The target is the 3-hydroxyisobutyrate dehydrogenase MmsB from Burkholderiales.

Target sequence: MTYSETGLTSRHVAALAPIEDYLQGHITGKAEFMYKAFAADARIVSFRDGKLHSLTVEEFTSARCPGHPAADEAQRKRLITQFDVVGNAGVAKVVLEYPGVTFTDYMTLLEIDGVWKIVNKTFSAAPR

Starting nanobody, numbered sequentially along its chain: QVQLVESGGGLVQAGDSLRVSCAGSGFKFIILGMGWFRQAPGKEREFVASISVNGYTNYADSVRGRFTISRDNAESMMYLQMNSLKPEDTAVYYCAASVRYGSFTANEDDYDYWGQGTQVTVSS

Computed backbone of the complex, before any changes:
């Protein structure tokens, strides 16, 4: 199937909505954006210190959403570096370049009842 | 080739409204943010407004409540509706686009592509 740039742009915009909500959750520190971004049963997964960590959205927001921006928000950069959509499924790579650390997020997306959601985030953190 | 082309500038009287537009073409990447900057004679270019792909907006304090930014992602268009114009709004207005996302969309360095500018002149 060949996508037109106009058709791909419209579908890509719809599928980007949960990614931008996710980014707004990090920018603002407000959990409501994360609940908009993630499917209810989504998991946030990493392997560190020899252990697999798998968080619910509630656990993730409790740890990462203090209700306000971080003190160094002005120095934080965030990029969507890869993005693809086929039918009702998609993937994104998001890079969070923070002072002292880079997070790399691999997201999977689904369109569920007409609404795009993040259904899994697998990520790595690297000191700088 | 990526291009941003502004249009709709002109000469108006204080208190008038004007709408400037930015047409984008040639993009191979998703445009995550777009913005308007302006430069008055003898001054540094300053931030006016920005809009994200999902419509989150930010405004400079000097234009908040008077200017409205909007975009049409399907047509690769961005607009700035300027109401209650003042002589202090006289400037060349530039559109800019970013394929990156960040909290500092008011920072010129976050924008990857720039238009040539359109002149807005507000007479008293």

All structures and binding effects described here were computed; none was measured.

## Variant 1: F27K and Y56N

The first variant paired F27K in the binder's CDR1 with Y56N in CDR2. The starting design had no reliable placement on the target, so neither old residue had assignable contacts. The variant ranked worse. It could not be placed reliably either, leaving the result unexplained.

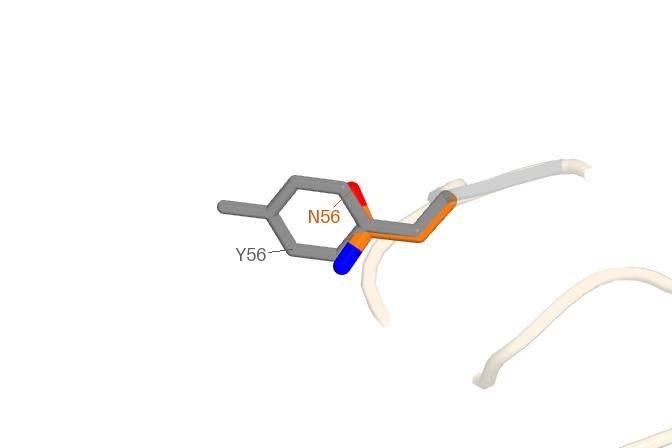
Y56N, with the old binder laid onto the new pose, the old side chain gray and the new one orange; target residues, blue in close-ups, are too distant to appear. Each close-up shows one of several predicted models, with close polar atoms joined by dashes; the text follows the consensus of the predictions, so the two can differ.

## Variant 2: Y56F and Y101H

Again from the starting design, Y56F removed a hydroxyl and Y101H put a smaller ring into CDR3. Neither tyrosine had known partners. The pair came out behind in the prediction, and its binding mode remained too uncertain to suggest why.

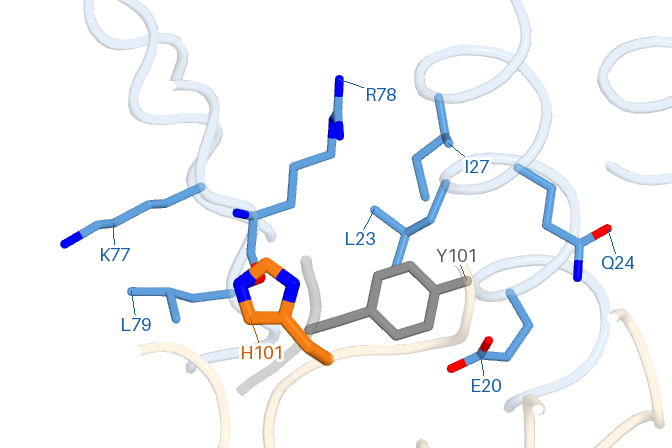
Y101H with target residues E20, L23, Q24, I27, K77, R78 and L79.

## Variant 3: R100Y

R100Y replaced a CDR3 arginine whose contacts were likewise undefined. The modelled interaction became far stronger, and this variant became the current lead.

The binder now had a credible pose, with Y100 resting against target K77 and L79. An aromatic ring can cover both a leucine and the hydrocarbon stem of a lysine, whereas arginine may have been repelled by that lysine's charge.

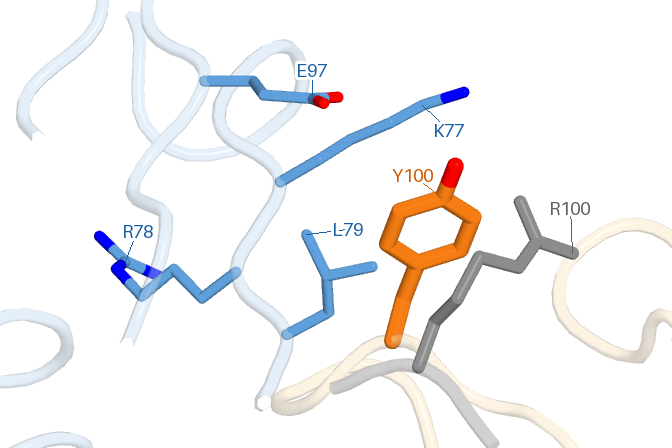
R100Y with target residues K77, R78, L79 and E97.

## Variant 4: V53N

In CDR2, V53N put an amide in place of a valine that only grazed target L16 and E20. It ranked worse than the current lead.

N53 hydrogen-bonded to E20, but the binder shifted. CDR1 found new contacts while its F29 lost target T81 and its I30 lost target I80 and F83. The added bond apparently did not compensate for the disturbed packing.

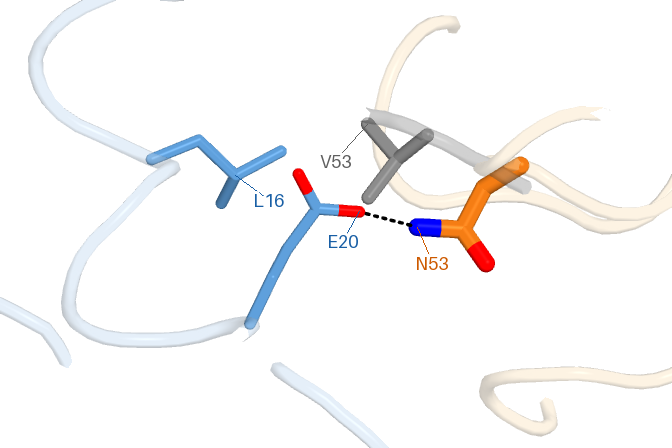
V53N beside target L16 and E20.

## Variant 5: F27L

F27L shrank a CDR1 residue that lightly brushed target Y3 and S4. The replacement was expected to reduce affinity and was dropped.

L27 still skimmed Y3, but binder F29 lost its packing against target T81. The ring at position 27 may have helped shape the loop despite making little contact itself.

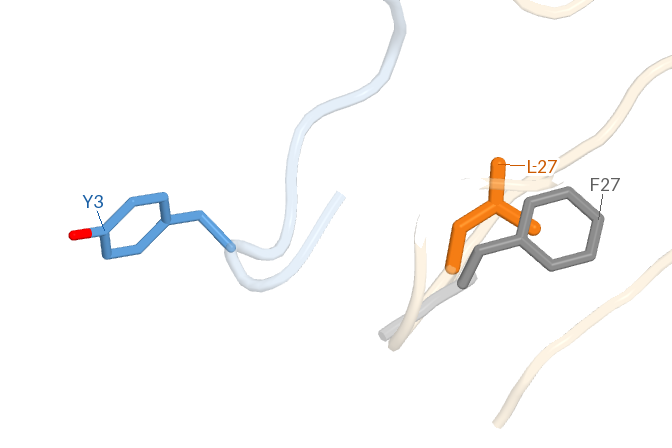
F27L beside target Y3.

## Variant 6: Y56T

Binder Y56 lay against target E20, and Y56T exchanged it for a short, branched side chain. The modelled interaction weakened.

T56 made no lasting contact, and the pose moved, separating binder F29 and I30 from target I80, T81 and F83. Position 56 probably needed more length to reach the helix carrying E20.

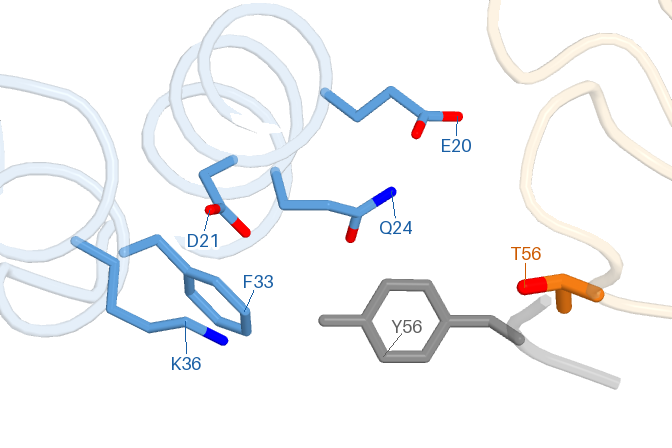
Y56T with target residues E20, D21, Q24, F33 and K36.

## Variant 7: F29L

F29L replaced the CDR1 phenylalanine that sat against target T81. This variant came out ahead in the prediction and became the current lead.

L29 contacted the same threonine, so the contacts alone did not explain the gain. A smaller hydrophobic side chain may simply have fitted more easily against the target's strand.

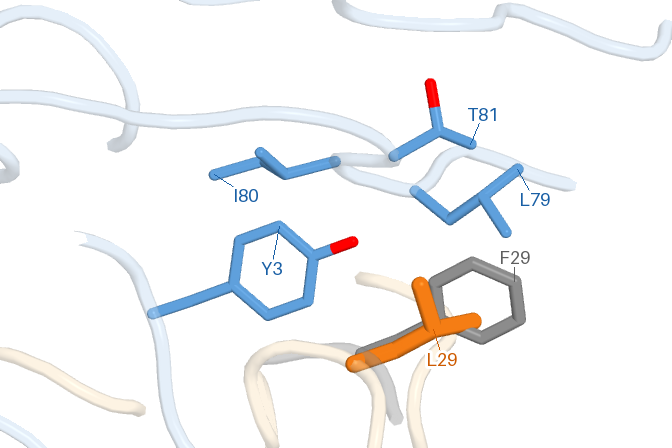
F29L with target residues Y3, L79, I80 and T81.

## Variant 8: L29F and Y101W

L29F restored phenylalanine beside target T81, while Y101W enlarged a well-connected CDR3 residue. Y101 had hydrogen-bonded to target E20 and Q24, nestled against those residues and L23, I27 and R78, and formed a backbone hydrogen bond with R78. The variant ranked far worse.

W101 kept the backbone bond and some packing but lost the bonds to E20 and Q24. The binder shifted, F29 had no stable partner, and binder I30 and L32 lost target I80 and L79, respectively. Losing the tyrosine hydroxyl was a plausible cause, although undoing F29L probably contributed.

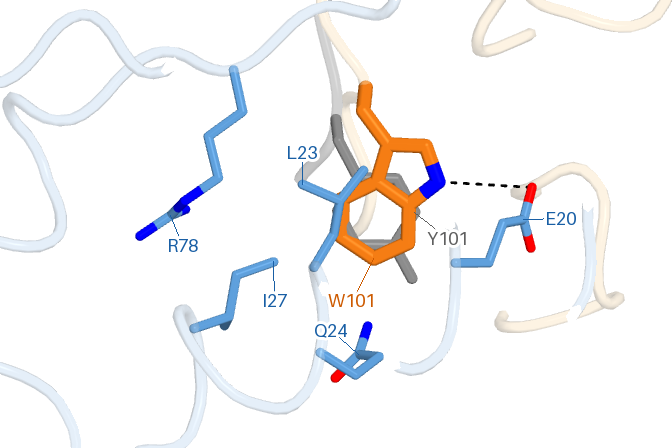
Y101W among target E20, L23, Q24, I27 and R78.

## Variant 9: G102T and N107R

Two CDR3 replacements came together: G102T at a glycine that just reached target I27, and N107R at a residue with no consistent contact. The pair was expected to enhance affinity, and both entered the current lead.

T102 still only grazed I27, while R107 hydrogen-bonded to the backbone of target A74. Arginine's reach may have helped, or threonine may have stiffened the loop; their effects were not separated.

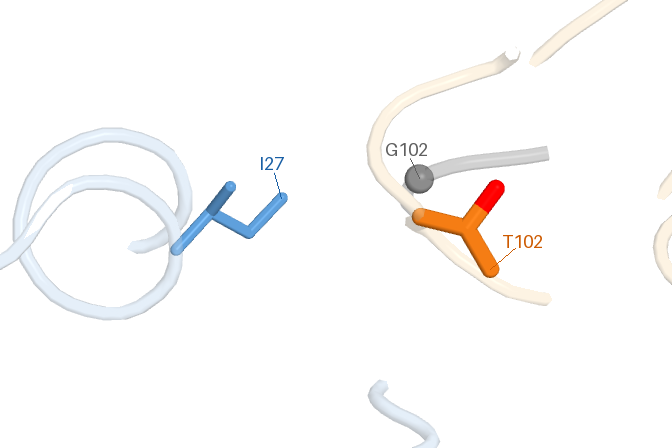
G102T beside target I27.

## Variant 10: L29E and I30F

L29E introduced a charge where leucine met target T81. I30F enlarged its CDR1 neighbor, which sat among target Y3, L8, L16, I80 and F83. The variant fell far behind in the prediction.

E29 only brushed Y3, and F30 lost L8 and F83. The binder's framework residues N73 and A74 also lost their backbone hydrogen bonds to target L8. Glutamate likely suited the packing site poorly, and the larger ring may have pushed the framework away, but neither was tested alone.

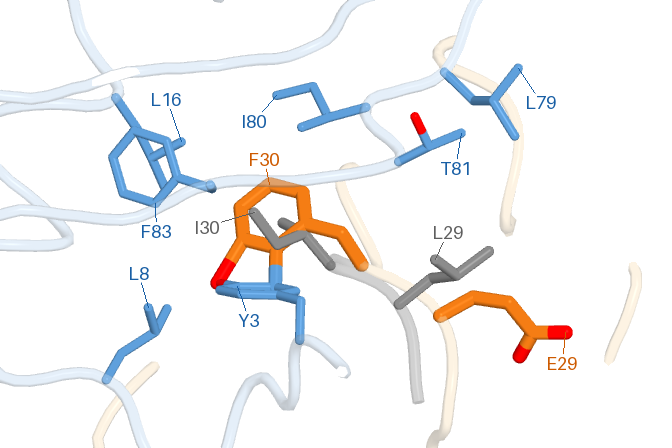
L29E and I30F with target residues Y3, L8, L16, L79, I80, T81 and F83.

## Variant 11: N54T and Y56R

N54T and Y56R both altered CDR2. N54 had hydrogen-bonded to the backbone of target V13, touched A17 and E20, and bonded to E20 through its own backbone; Y56 had also leaned on E20. The modelled interaction grew stronger, and both replacements were carried forward.

T54 packed against target L16 and E20 and hydrogen-bonded to the latter, while R56 lay along E20 and Q24. Binder V53 settled onto L16, although I30 and Y101 lost packing with target I80 and R78, respectively. Together the replacements probably fitted the helix better, with arginine retaining the reach that threonine had lacked at position 56.

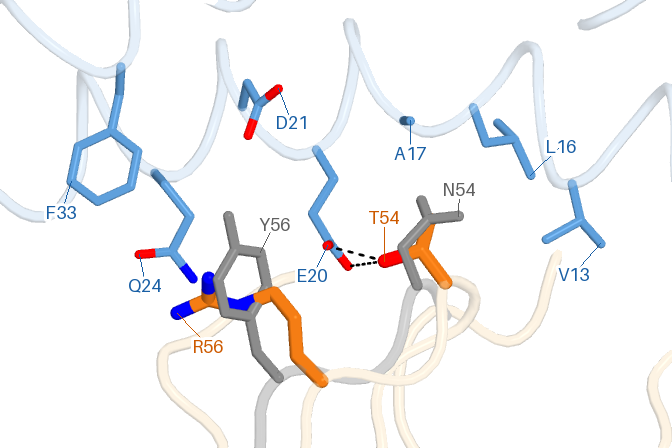
N54T and Y56R with target residues V13, L16, A17, E20, D21, Q24 and F33.

## Variant 12: K28T and V99Y

K28T changed a CDR1 residue that skimmed target Y3, and V99Y a CDR3 residue that skimmed target R78 and L79. The variant ranked about level with the current lead and was not kept.

Both new side chains made the same faint contacts, suggesting that these positions lay at the margin of the interface.

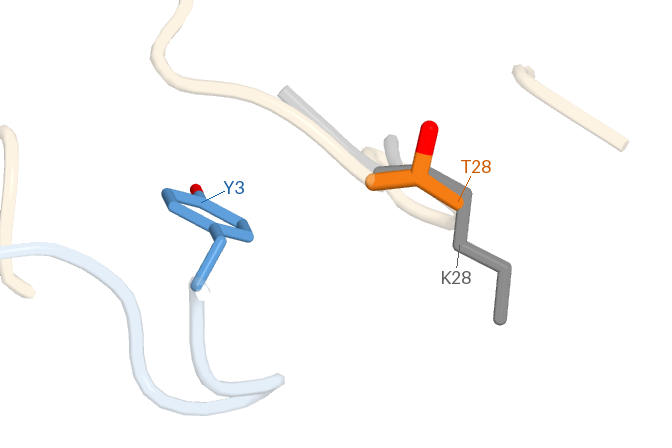
K28T beside target Y3.

## Variant 13: I30V and Y101H

I30V trimmed the binder residue lying against target L8 and F83. Y101H replaced the tyrosine that bonded to target E20, Q24 and R78 and covered L23 and I27. The modelled interaction became much weaker.

In a shifted pose, H101 touched only target L79, V30 traded F83 for Y3, and binder Y100 lost target K77. A new salt bridge from binder R56 to target D21 did not make up the difference. Histidine was probably too short to bridge helix and strand as tyrosine had, though I30V may have shared the blame.

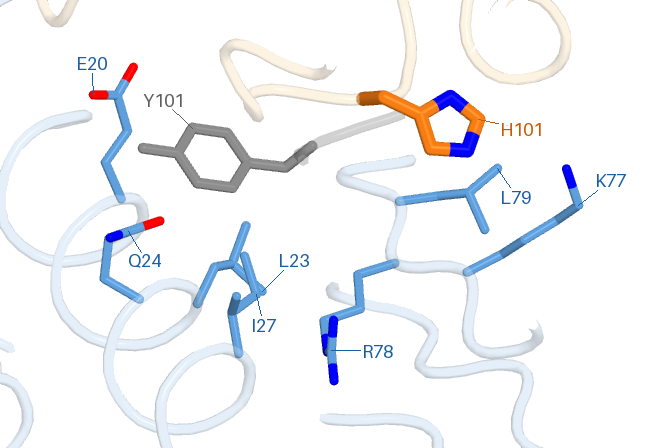
Y101H among target E20, L23, Q24, I27, K77, R78 and L79.

## Variant 14: Y100M

Y100M put a flexible side chain in place of the ring covering target K77 and L79. This replacement was expected to reduce affinity, so tyrosine stayed.

M100 reached both of the same residues. The difference may have lain in the quality of packing, since a ring offers a broader surface and gives up less freedom on binding.

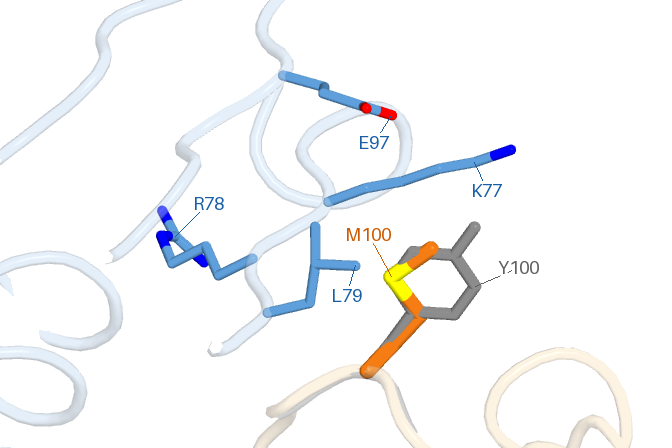
Y100M with target residues K77, R78, L79 and E97.

## Variant 15: D109E

D109E lengthened an acidic CDR3 residue that had no persistent target partner. The prediction was essentially unchanged, and the current lead stood. E109 found no partner either, so the extra length presumably had little to act on.

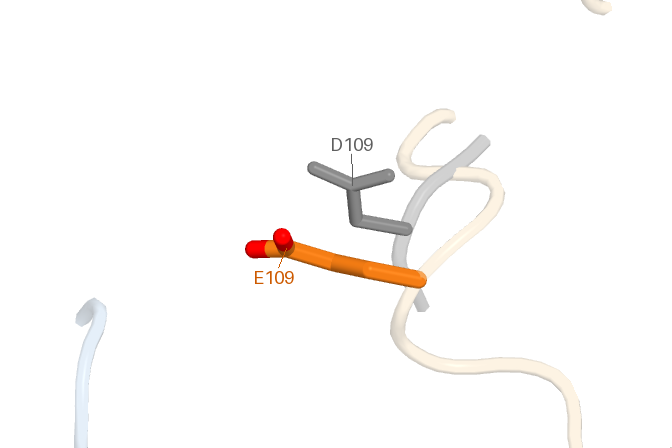
D109E, with no target residue near enough to be drawn.

## Variant 16: K28T and T105R

K28T returned, now with T105R in CDR3. K28 had grazed target Y3, and T105 had no regular contact. The variant came out roughly even in the prediction and was not adopted.

T28 brushed target T2 and Y3, while R105 stayed unengaged. An arginine without a partner appeared to add little.

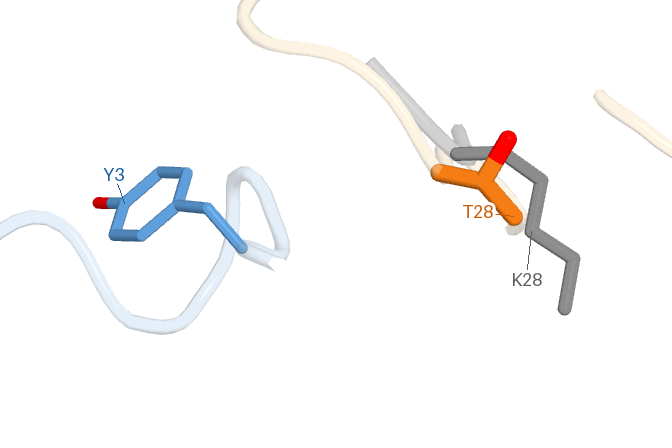
K28T next to target Y3.

## What the predictions favor

The best design was variant 11, which ranked far better than the start and had a confidently predicted interface. It carried F29L, N54T, Y56R, R100Y, G102T and N107R.

Final sequence: QVQLVESGGGLVQAGDSLRVSCAGSGFKLIILGMGWFRQAPGKEREFVASISVTGRTNYADSVRGRFTISRDNAESMMYLQMNSLKPEDTAVYYCAASVYYTSFTAREDDYDYWGQGTQVTVSS

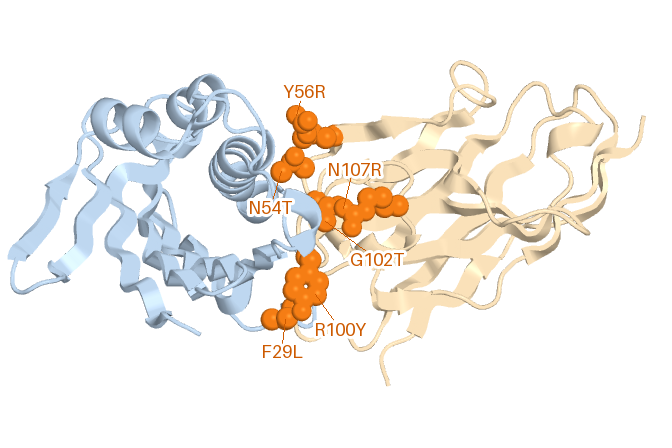
The final complex, with the target pale blue, the binder pale orange and side chains that differ from the start as orange spheres.

The predictions favor two tyrosines in the binder's CDR3. Y100 covers target K77 and L79, and outranked both arginine and methionine. Y101 hydrogen-bonds to target E20 and Q24, packs against L23 and I27, and pairs with the backbone of R78.

In CDR2, they favor a close fit around target L16 and E20: hydrophobic V53, small hydrogen-bonding S52 and T54, and a long side chain such as arginine at 56. In CDR1, they favor phenylalanine at 27, leucine at 29, and aliphatic I30 and L32, which meet target L8 and F83, and L79 and I80, respectively. The binder's framework N73 and A74 add backbone bonds to target L8.

Replacements to avoid are those that make binder position 53 polar, shorten 56, or remove the ring at 27 or 100. The largest predicted losses came from paired replacements that either removed Y101 or combined a charge at 29 with extra bulk at 30. The changes tried at 28, 99, 105 and 109 made little difference to the prediction.